Point mutations in a minibinder against a phage single-stranded DNA-binding protein

The target was the single-stranded DNA-binding protein of an uncultured Caudovirales phage.

Target sequence: MAFKFNPNAAEDRKYVSKAGTYTATVQASKQDYLPPRADLYARITFVTSEGETVFGDLFAKPDKNGGHERLEQFLAATASDEEIKEYVAGGELEVDESFLERILARAKGRTLKVRVTERKYTKKDGTEGVAYQASFFTRLPGGPAANPF

Starting binder sequence: MLKVDKKQLKAAKKHLKAKKEAGPKEFDPIELILIEESFEETEDEIKAKKKLTKKEKEYLKDTLKLYEDFLAFMGKKEKLKEVKKLEKLLEKL

The predicted pose of the binder on its target:
């Protein structure tokens, strides 16, 4: 049996291509600024238990209702019991670059449930495309995996 | 909600410059969706004649101009026309 050598096989990623709920680990994150308003957000790379990649986004600005529903879901899903006490004790939380960096550094390597949703968009040629996004976060029954360090 | 932040604006300018220097446009579909949602929100606020402070108006002018430059680089002629129209509406506020 012959095979075709792919020198980039270790760097080729498989992406989640079906909506649903997955058990996933926070692999990486980076902060960025979204046009046109340059809104601060963090893009999170999740890897599912089956090895597929999907992204989620957390914005520093409040949502339409003035709250931070997705951020709160993420914190509840990834924070240890001690960290939850810290966030509660702090009263109002200022969501800025430093806060996002801290919560994402804590979350790295931890496991949660992510709900992946389909997002429809219009391609360059006018046809409909579908993309996938980690949109909702839920704490595992046993809580997040202990930080190995 | 529009927040004026000089540090954030500087970082956004640097980020967009880096994308232009990297060459070919790589469109993440989720990024495109998020950008369009943000643009629609901005458009709605301007069309509703939301009162903006002088600093907020200047900040938005700067960020829309950066977006315009990005769109021109990417060859997005129709969206570029929409952005320029929105810039004109913003000037009237």
């Amino acid at each position: 049996m012959a095979f075709k050598f792919n020198p980039n096989a270790a760097e080729d990623r498989k992406y989640v291509s079906k909506a649903g709920t997955y058990t996933a680990t926070v692999q990486a994150s980076k902060q960025d600024y979204l046009p046109p308003r340059a809104d601060l957000y963090a893009r999170i790379t999740f890897v599912t238990s089956e090895g597929e990649t999907v992204f989620g986004d957390l914005f520093a600005k409040p949502d339409k209702n003035g709250g931070h529903e997705r951020l709160e879901q993420f914190l509840a899903a990834t924070a240890s019991d001690e960290e939850i006490k810290e966030y509660v004790a702090g009263g109002e939380l200022e969501v800025d670059e430093s806060f996002l960096e801290r919560i994402l550094a804590r979350a790295k390597g931890r496991t949660l449930k992510v709900r992946v949703t389909e997002r429809k968009y219009t391609k360059k040629d006018g046809t409909e495309g579908v993309a996938y996004q980690a949109s909702f976060f839920t704490r595992l029954p046993g809580g997040p995996a202990a930080n190995p360090f | 909600m529009l927040k004026v932040d000089k540090k954030q604006l500087k970082a956004a300018k640097k980020h967009l410059k880096a994308k232009k220097e990297a060459g070919p446009k790589e469109f993440d579909p989720i990024e495109l969706i998020l950008i369009e949602e943000s643009f629609e929100e901005t458009e709605d606020e301007i069309k509703a004649k939301k009162k903006l402070t002088k600093k907020e108006k200047e900040y938005l002018k700067d960020t829309l101009k950066l977006y315009e430059d990005f769109l021109a680089f990417m060859g997005k002629k129709e969206k570029l026309k929409e952005v320029k129209k929105l810039e004109k509406l913003l000037e009237k506020l």

All structures and binding outcomes here came from predictions of the interface, and none was checked by experiment.

The first mutant, K7P in binder helix 1, left predicted binding unchanged. Neither the lysine nor the proline made a consistent contact with the target. Proline often disrupts a helix, but its position near the start of this one may have made it tolerable. The starting design remained the running best.

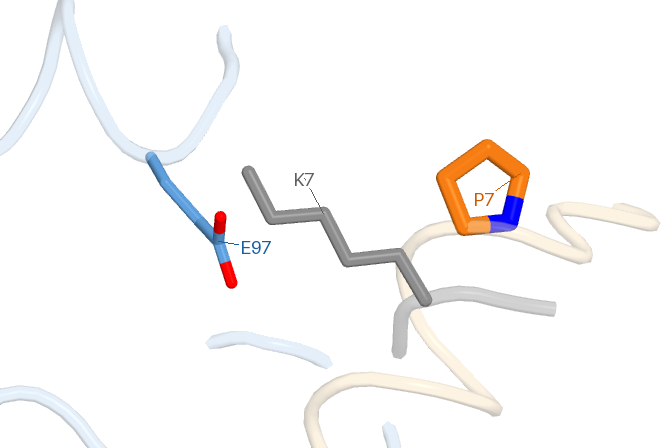
Binder mutation K7P and target E97, with the old side chain in gray, the new one in orange and the target in blue. Dashes in these pictures mark polar contacts in a single prediction; the discussion ignores those that don't recur across predictions.

L64M, in helix 3, also made no real difference to predicted affinity and was not kept. The leucine only grazed target P36, and the methionine, another hydrophobic residue of similar size, did the same. Elsewhere, binder K25 came near the similarly charged target K30 at no evident cost.

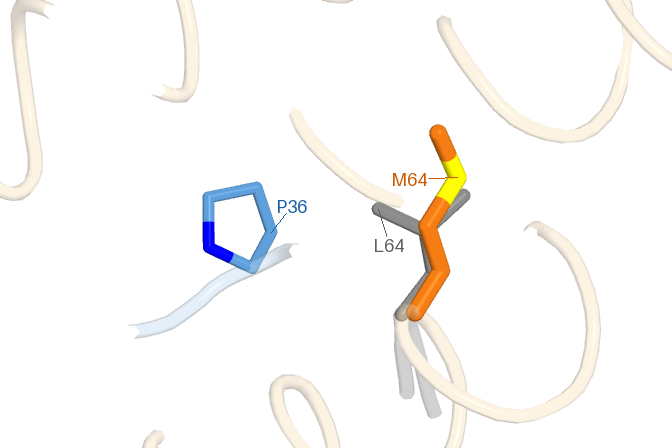
The L64M mutation in the binder, shown with target P36.

With L34I in helix 2, predicted affinity decreased. Binder L34 had rested against target L34, D57 and F59, whereas the isoleucine no longer reached D57. Binder F39 also lost its contact with target P36, although binder S38 and L66 gained contacts with target P36 and A38, respectively. Isoleucine branches closer to the backbone than leucine, so the site appeared to be sensitive to shape. The leucine stayed.

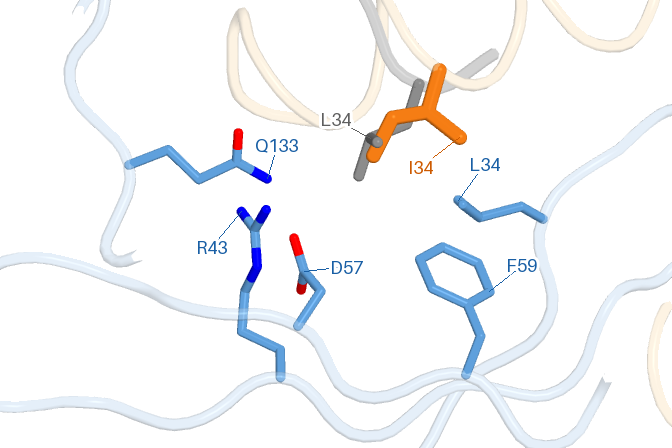
Binder mutation L34I among target L34, R43, D57, F59 and Q133.

I35F, one position along helix 2, was predicted to diminish binding and was dropped. Both side chains lay against target L34 and P35, so the contacts did not explain the loss. The larger, rigid ring may simply have fitted this hydrophobic spot less well.

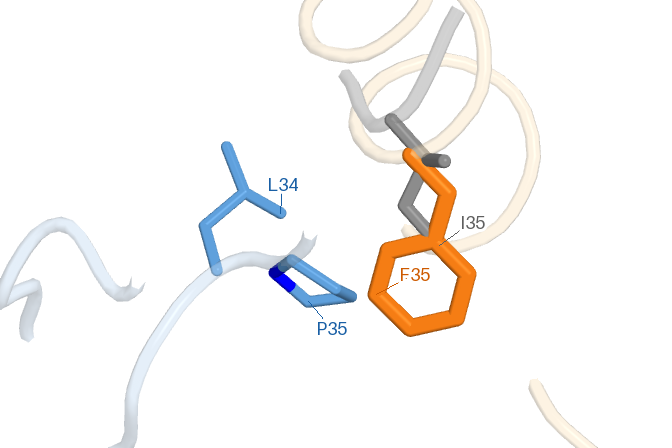
Binder mutation I35F beside target L34 and P35.

Predicted binding held steady with L2I, in the loop at the binder's N-terminus. Either residue merely brushed target R37, which suggested that little depended on the branching of this side chain. The running best stayed the same.

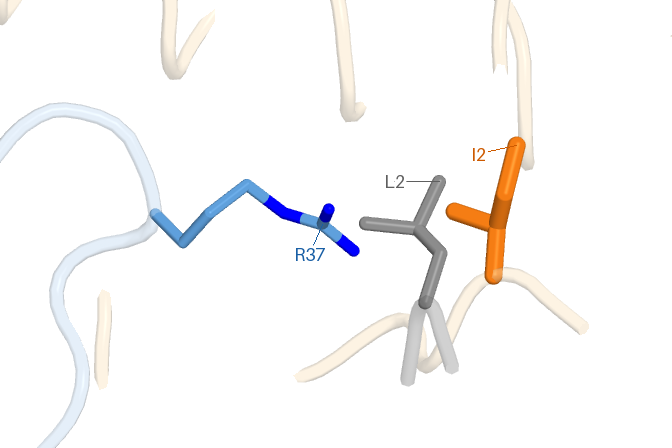
The L2I mutation and target R37, with the old binder superimposed on the new pose.

The L34T mutant, in helix 2, had reduced predicted binding and was discarded. Like isoleucine, threonine kept the contacts with target L34 and F59 but lost the one with D57. One replacement was hydrophobic and the other polar, yet both branch at the beta carbon, so the likely common problem was the loss of leucine's shape and reach.

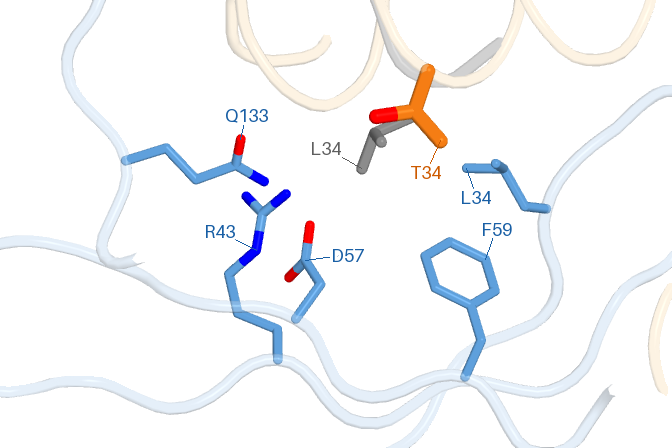
Binder mutation L34T, drawn with target L34, R43, D57, F59 and Q133.

K7R in helix 1 neither raised nor lowered predicted affinity appreciably. The lysine had no regular partner, and the arginine made only glancing contact with target E97. Their opposite charges did not produce a salt bridge, and the mutation was not carried forward.

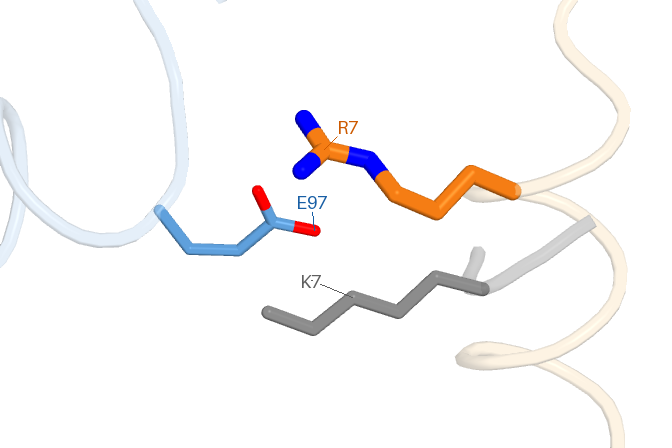
Binder mutation K7R, shown with target E97.

For T42Q in helix 2, predicted binding was about the same. The threonine's hydrogen bond to target R37 gave way to glutamine packing against target P36 and R37. Binder S38 gained a hydrogen bond to the backbone of R37, while binder T63 lost its packing against that arginine and binder K25 approached the like charge of target K30. The gains and losses may have cancelled, and the mutation was set aside.

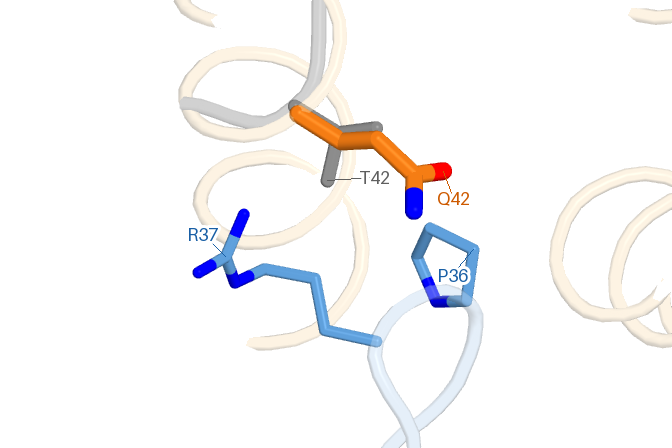
Binder mutation T42Q next to target P36 and R37.

E41V, also in helix 2, had no clear effect on predicted affinity. The glutamate had formed a salt bridge with target K61, whereas the valine found no lasting partner, and binder L34 lost touch with target D57. The salt bridge therefore seemed dispensable here. The result also cautioned against blaming the lost D57 contact alone for the L34I and L34T outcomes. The starting design was still the running best.

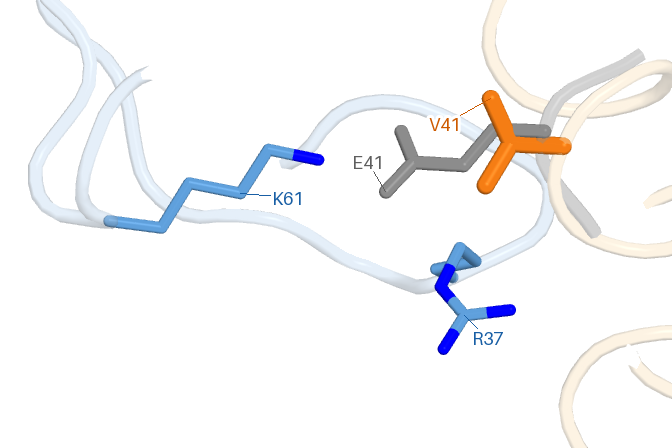
Binder mutation E41V with target R37 and K61.

The charge reversal K76E, in a binder loop, left predicted binding where it was and was not retained. The lysine had not engaged the target, and the glutamate only skimmed target K124, probably too lightly for the attraction to matter. Binder K25 again sat close to target K30.

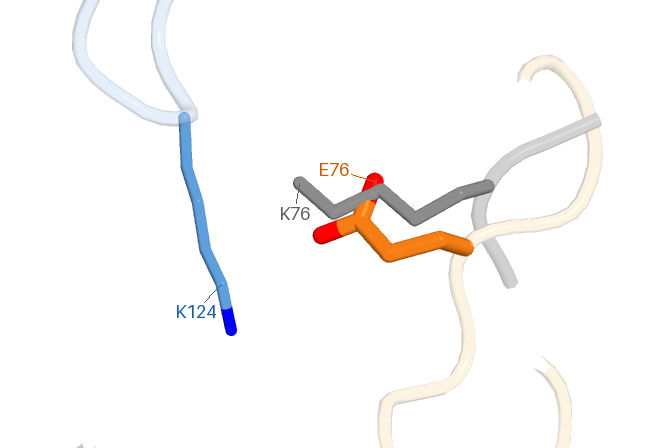
Binder mutation K76E, shown with target K124.

With T63Q in helix 3, predicted affinity increased. The threonine had hydrogen-bonded to the backbone of target P36 and leaned on R37. The glutamine gave up that bond but lay against both residues. In addition, binder S38 gained a hydrogen bond to the backbone of target R37 and binder L66 met target P35, although binder E41 came near the like charge of target D39. A closer overall fit around the target's P35–R37 loop plausibly outweighed the costs. This mutant became the running best.

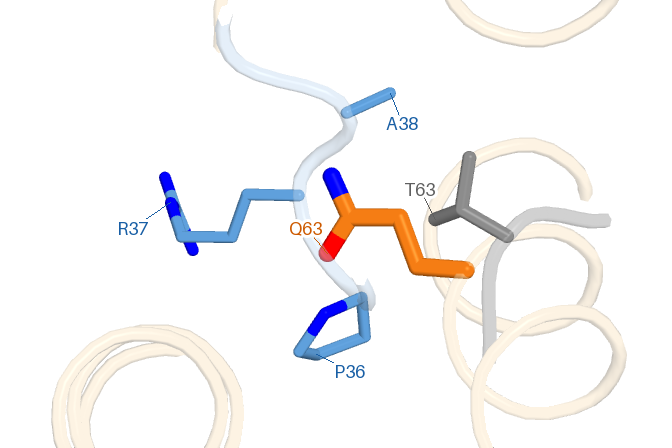
Binder mutation T63Q alongside target P36, R37 and A38.

S38K, made in helix 2 on the T63Q background, was predicted to diminish binding sharply. The serine had nestled against target P36 and hydrogen-bonded to the backbone of R37. The lysine instead contacted target R37, D39 and F59 and formed a salt bridge with D39. Meanwhile, binder L34 lost its contact with target L34, and binder E41 lost its salt bridge to target K61. The long side chain probably crowded a space suited to a small one, at a cost the new charge pair could not repay. The serine was kept.

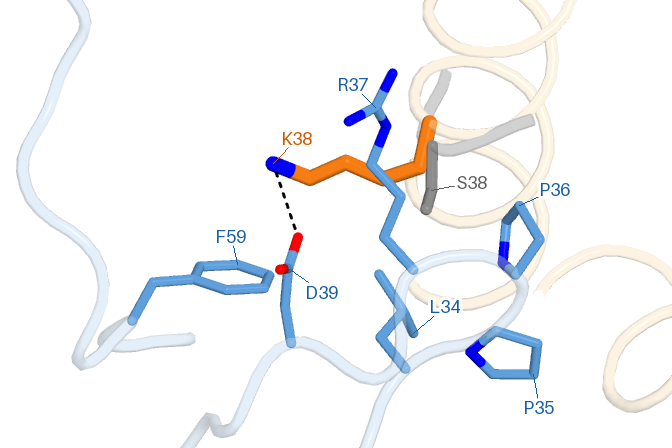
Binder mutation S38K among target L34, P35, P36, R37, D39 and F59.

E31N in helix 2 improved predicted binding. The glutamate had made only faint contact with target L34, Y41 and R43, whereas the asparagine formed a hydrogen bond to Y41. The shorter, neutral side chain apparently placed its amide at a suitable distance from this strand tyrosine. The running best now carried T63Q and E31N.

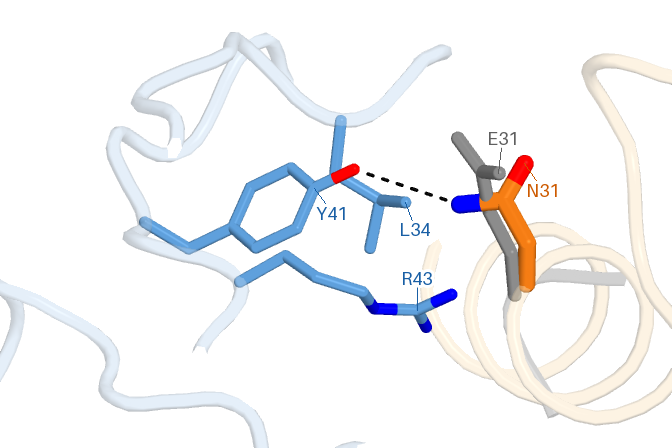
Binder mutation E31N with target L34, Y41 and R43.

T42L in helix 2 was predicted to boost binding and joined T63Q and E31N in the running best. The leucine traded the threonine's hydrogen bond to target R37 for packing against P36 and R37. Binder Q63 gained a hydrogen bond to the backbone of R37, while binder E41 stopped packing against that residue. Glutamine at position 42 had reached the same target residues without benefit, so a nonpolar side chain may better suit the proline ring and the arginine's aliphatic stem. However, T42Q was tested before T63Q and E31N were present, and the background could also have mattered.

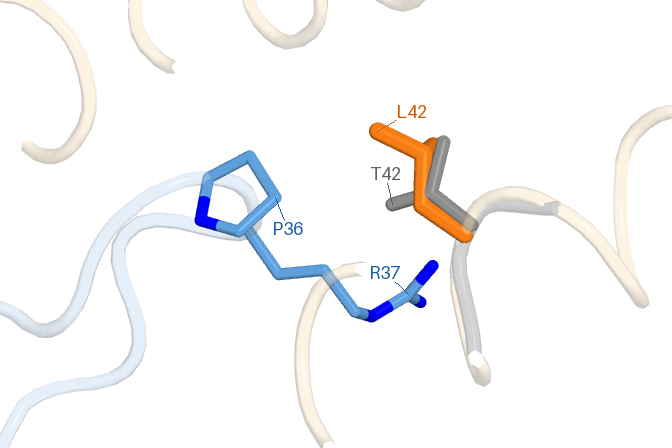
Binder mutation T42L next to target P36 and R37.

With I30K in helix 2, predicted affinity decreased steeply. The isoleucine had sat against target R119, A131, Y132 and Q133, but the lysine kept only a marginal contact with A131. Binder L34 also came away from target D57 and F59, and binder H15 lost its packing against target D32. A new hydrogen bond from binder N31 to target R43 and a contact between binder F70 and target P35 did not compensate. Replacing a hydrophobic anchor with a positive charge near target R119 probably unsettled the wider interface. The mutation was rejected.

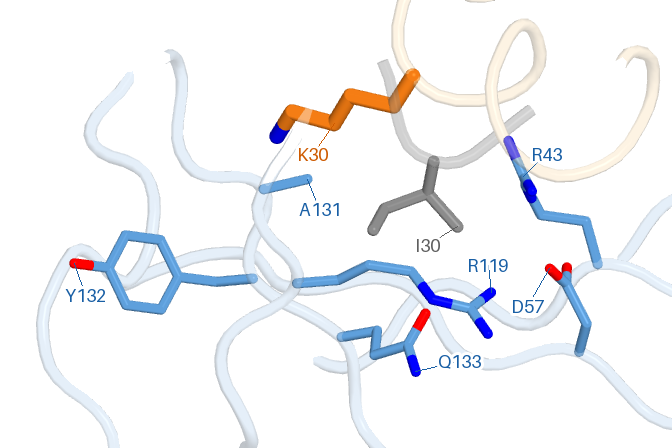
Binder mutation I30K among target R43, D57, R119, A131, Y132 and Q133.

N31Q in helix 2 reduced predicted binding. The asparagine's hydrogen bond to target Y41 disappeared, the glutamine rested against target R43 instead, and binder S38 lost contact with target L34. Glutamine and the original glutamate are both one methylene longer than asparagine, and neither made the Y41 bond, which pointed to length as the deciding feature. The asparagine stayed.

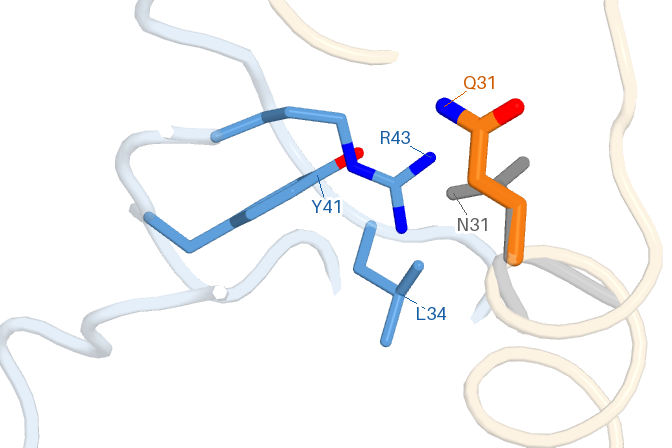
Binder mutation N31Q with target L34, Y41 and R43.

The best design overall combined E31N, T42L and T63Q. Its predicted binding was greatly improved over the start, and its interface was modelled with confidence.

Final binder sequence: MLKVDKKQLKAAKKHLKAKKEAGPKEFDPINLILIEESFEELEDEIKAKKKLTKKEKEYLKDQLKLYEDFLAFMGKKEKLKEVKKLEKLLEKL

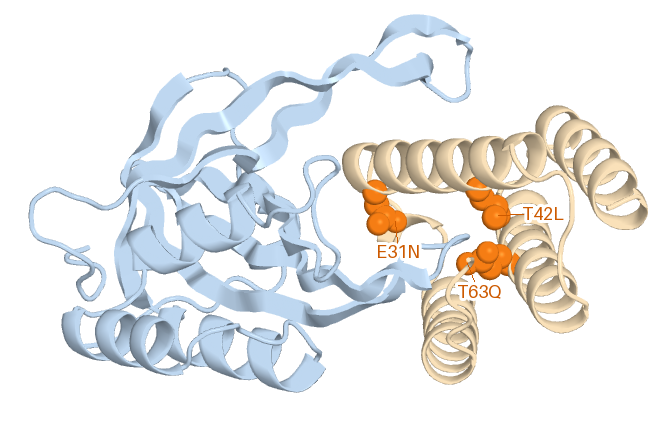
The final complex, with the target in pale blue, the binder in pale orange and the side chains changed by E31N, T42L and T63Q as orange spheres.

Taken together, the predictions favored a binder that laid helix 2 across the target's strands and enclosed its P35–R37 loop with helices 2 and 3. On the strands, they favored aliphatic side chains of particular shapes: binder I30 against target R119 and A131–Q133, binder L34 against target L34, D57 and F59, and binder I35 against target L34 and the adjoining P35. A short amide at binder position 31 supplied a hydrogen bond to target Y41. Around the loop, the preferred binder residues were a small serine at 38, a leucine at 42 and a glutamine at 63, which together covered target P36 and R37 and bonded to the loop backbone.

Other contacts in the final model were not tested by mutation. Binder F39, L66 and Y67 lined the loop prolines, and helix 1 met target D32, Y33 and A38. Binder D28, E37 and E45 formed salt bridges with target R43, R119 and R37, respectively.

The substitutions tried at binder positions 2, 7, 41, 64 and 76 made little predicted difference. The predictions disfavored lysine at 30 or 38, even when it gained a salt bridge, as well as beta-branched residues at 34, phenylalanine at 35, and the longer glutamate or glutamine at 31.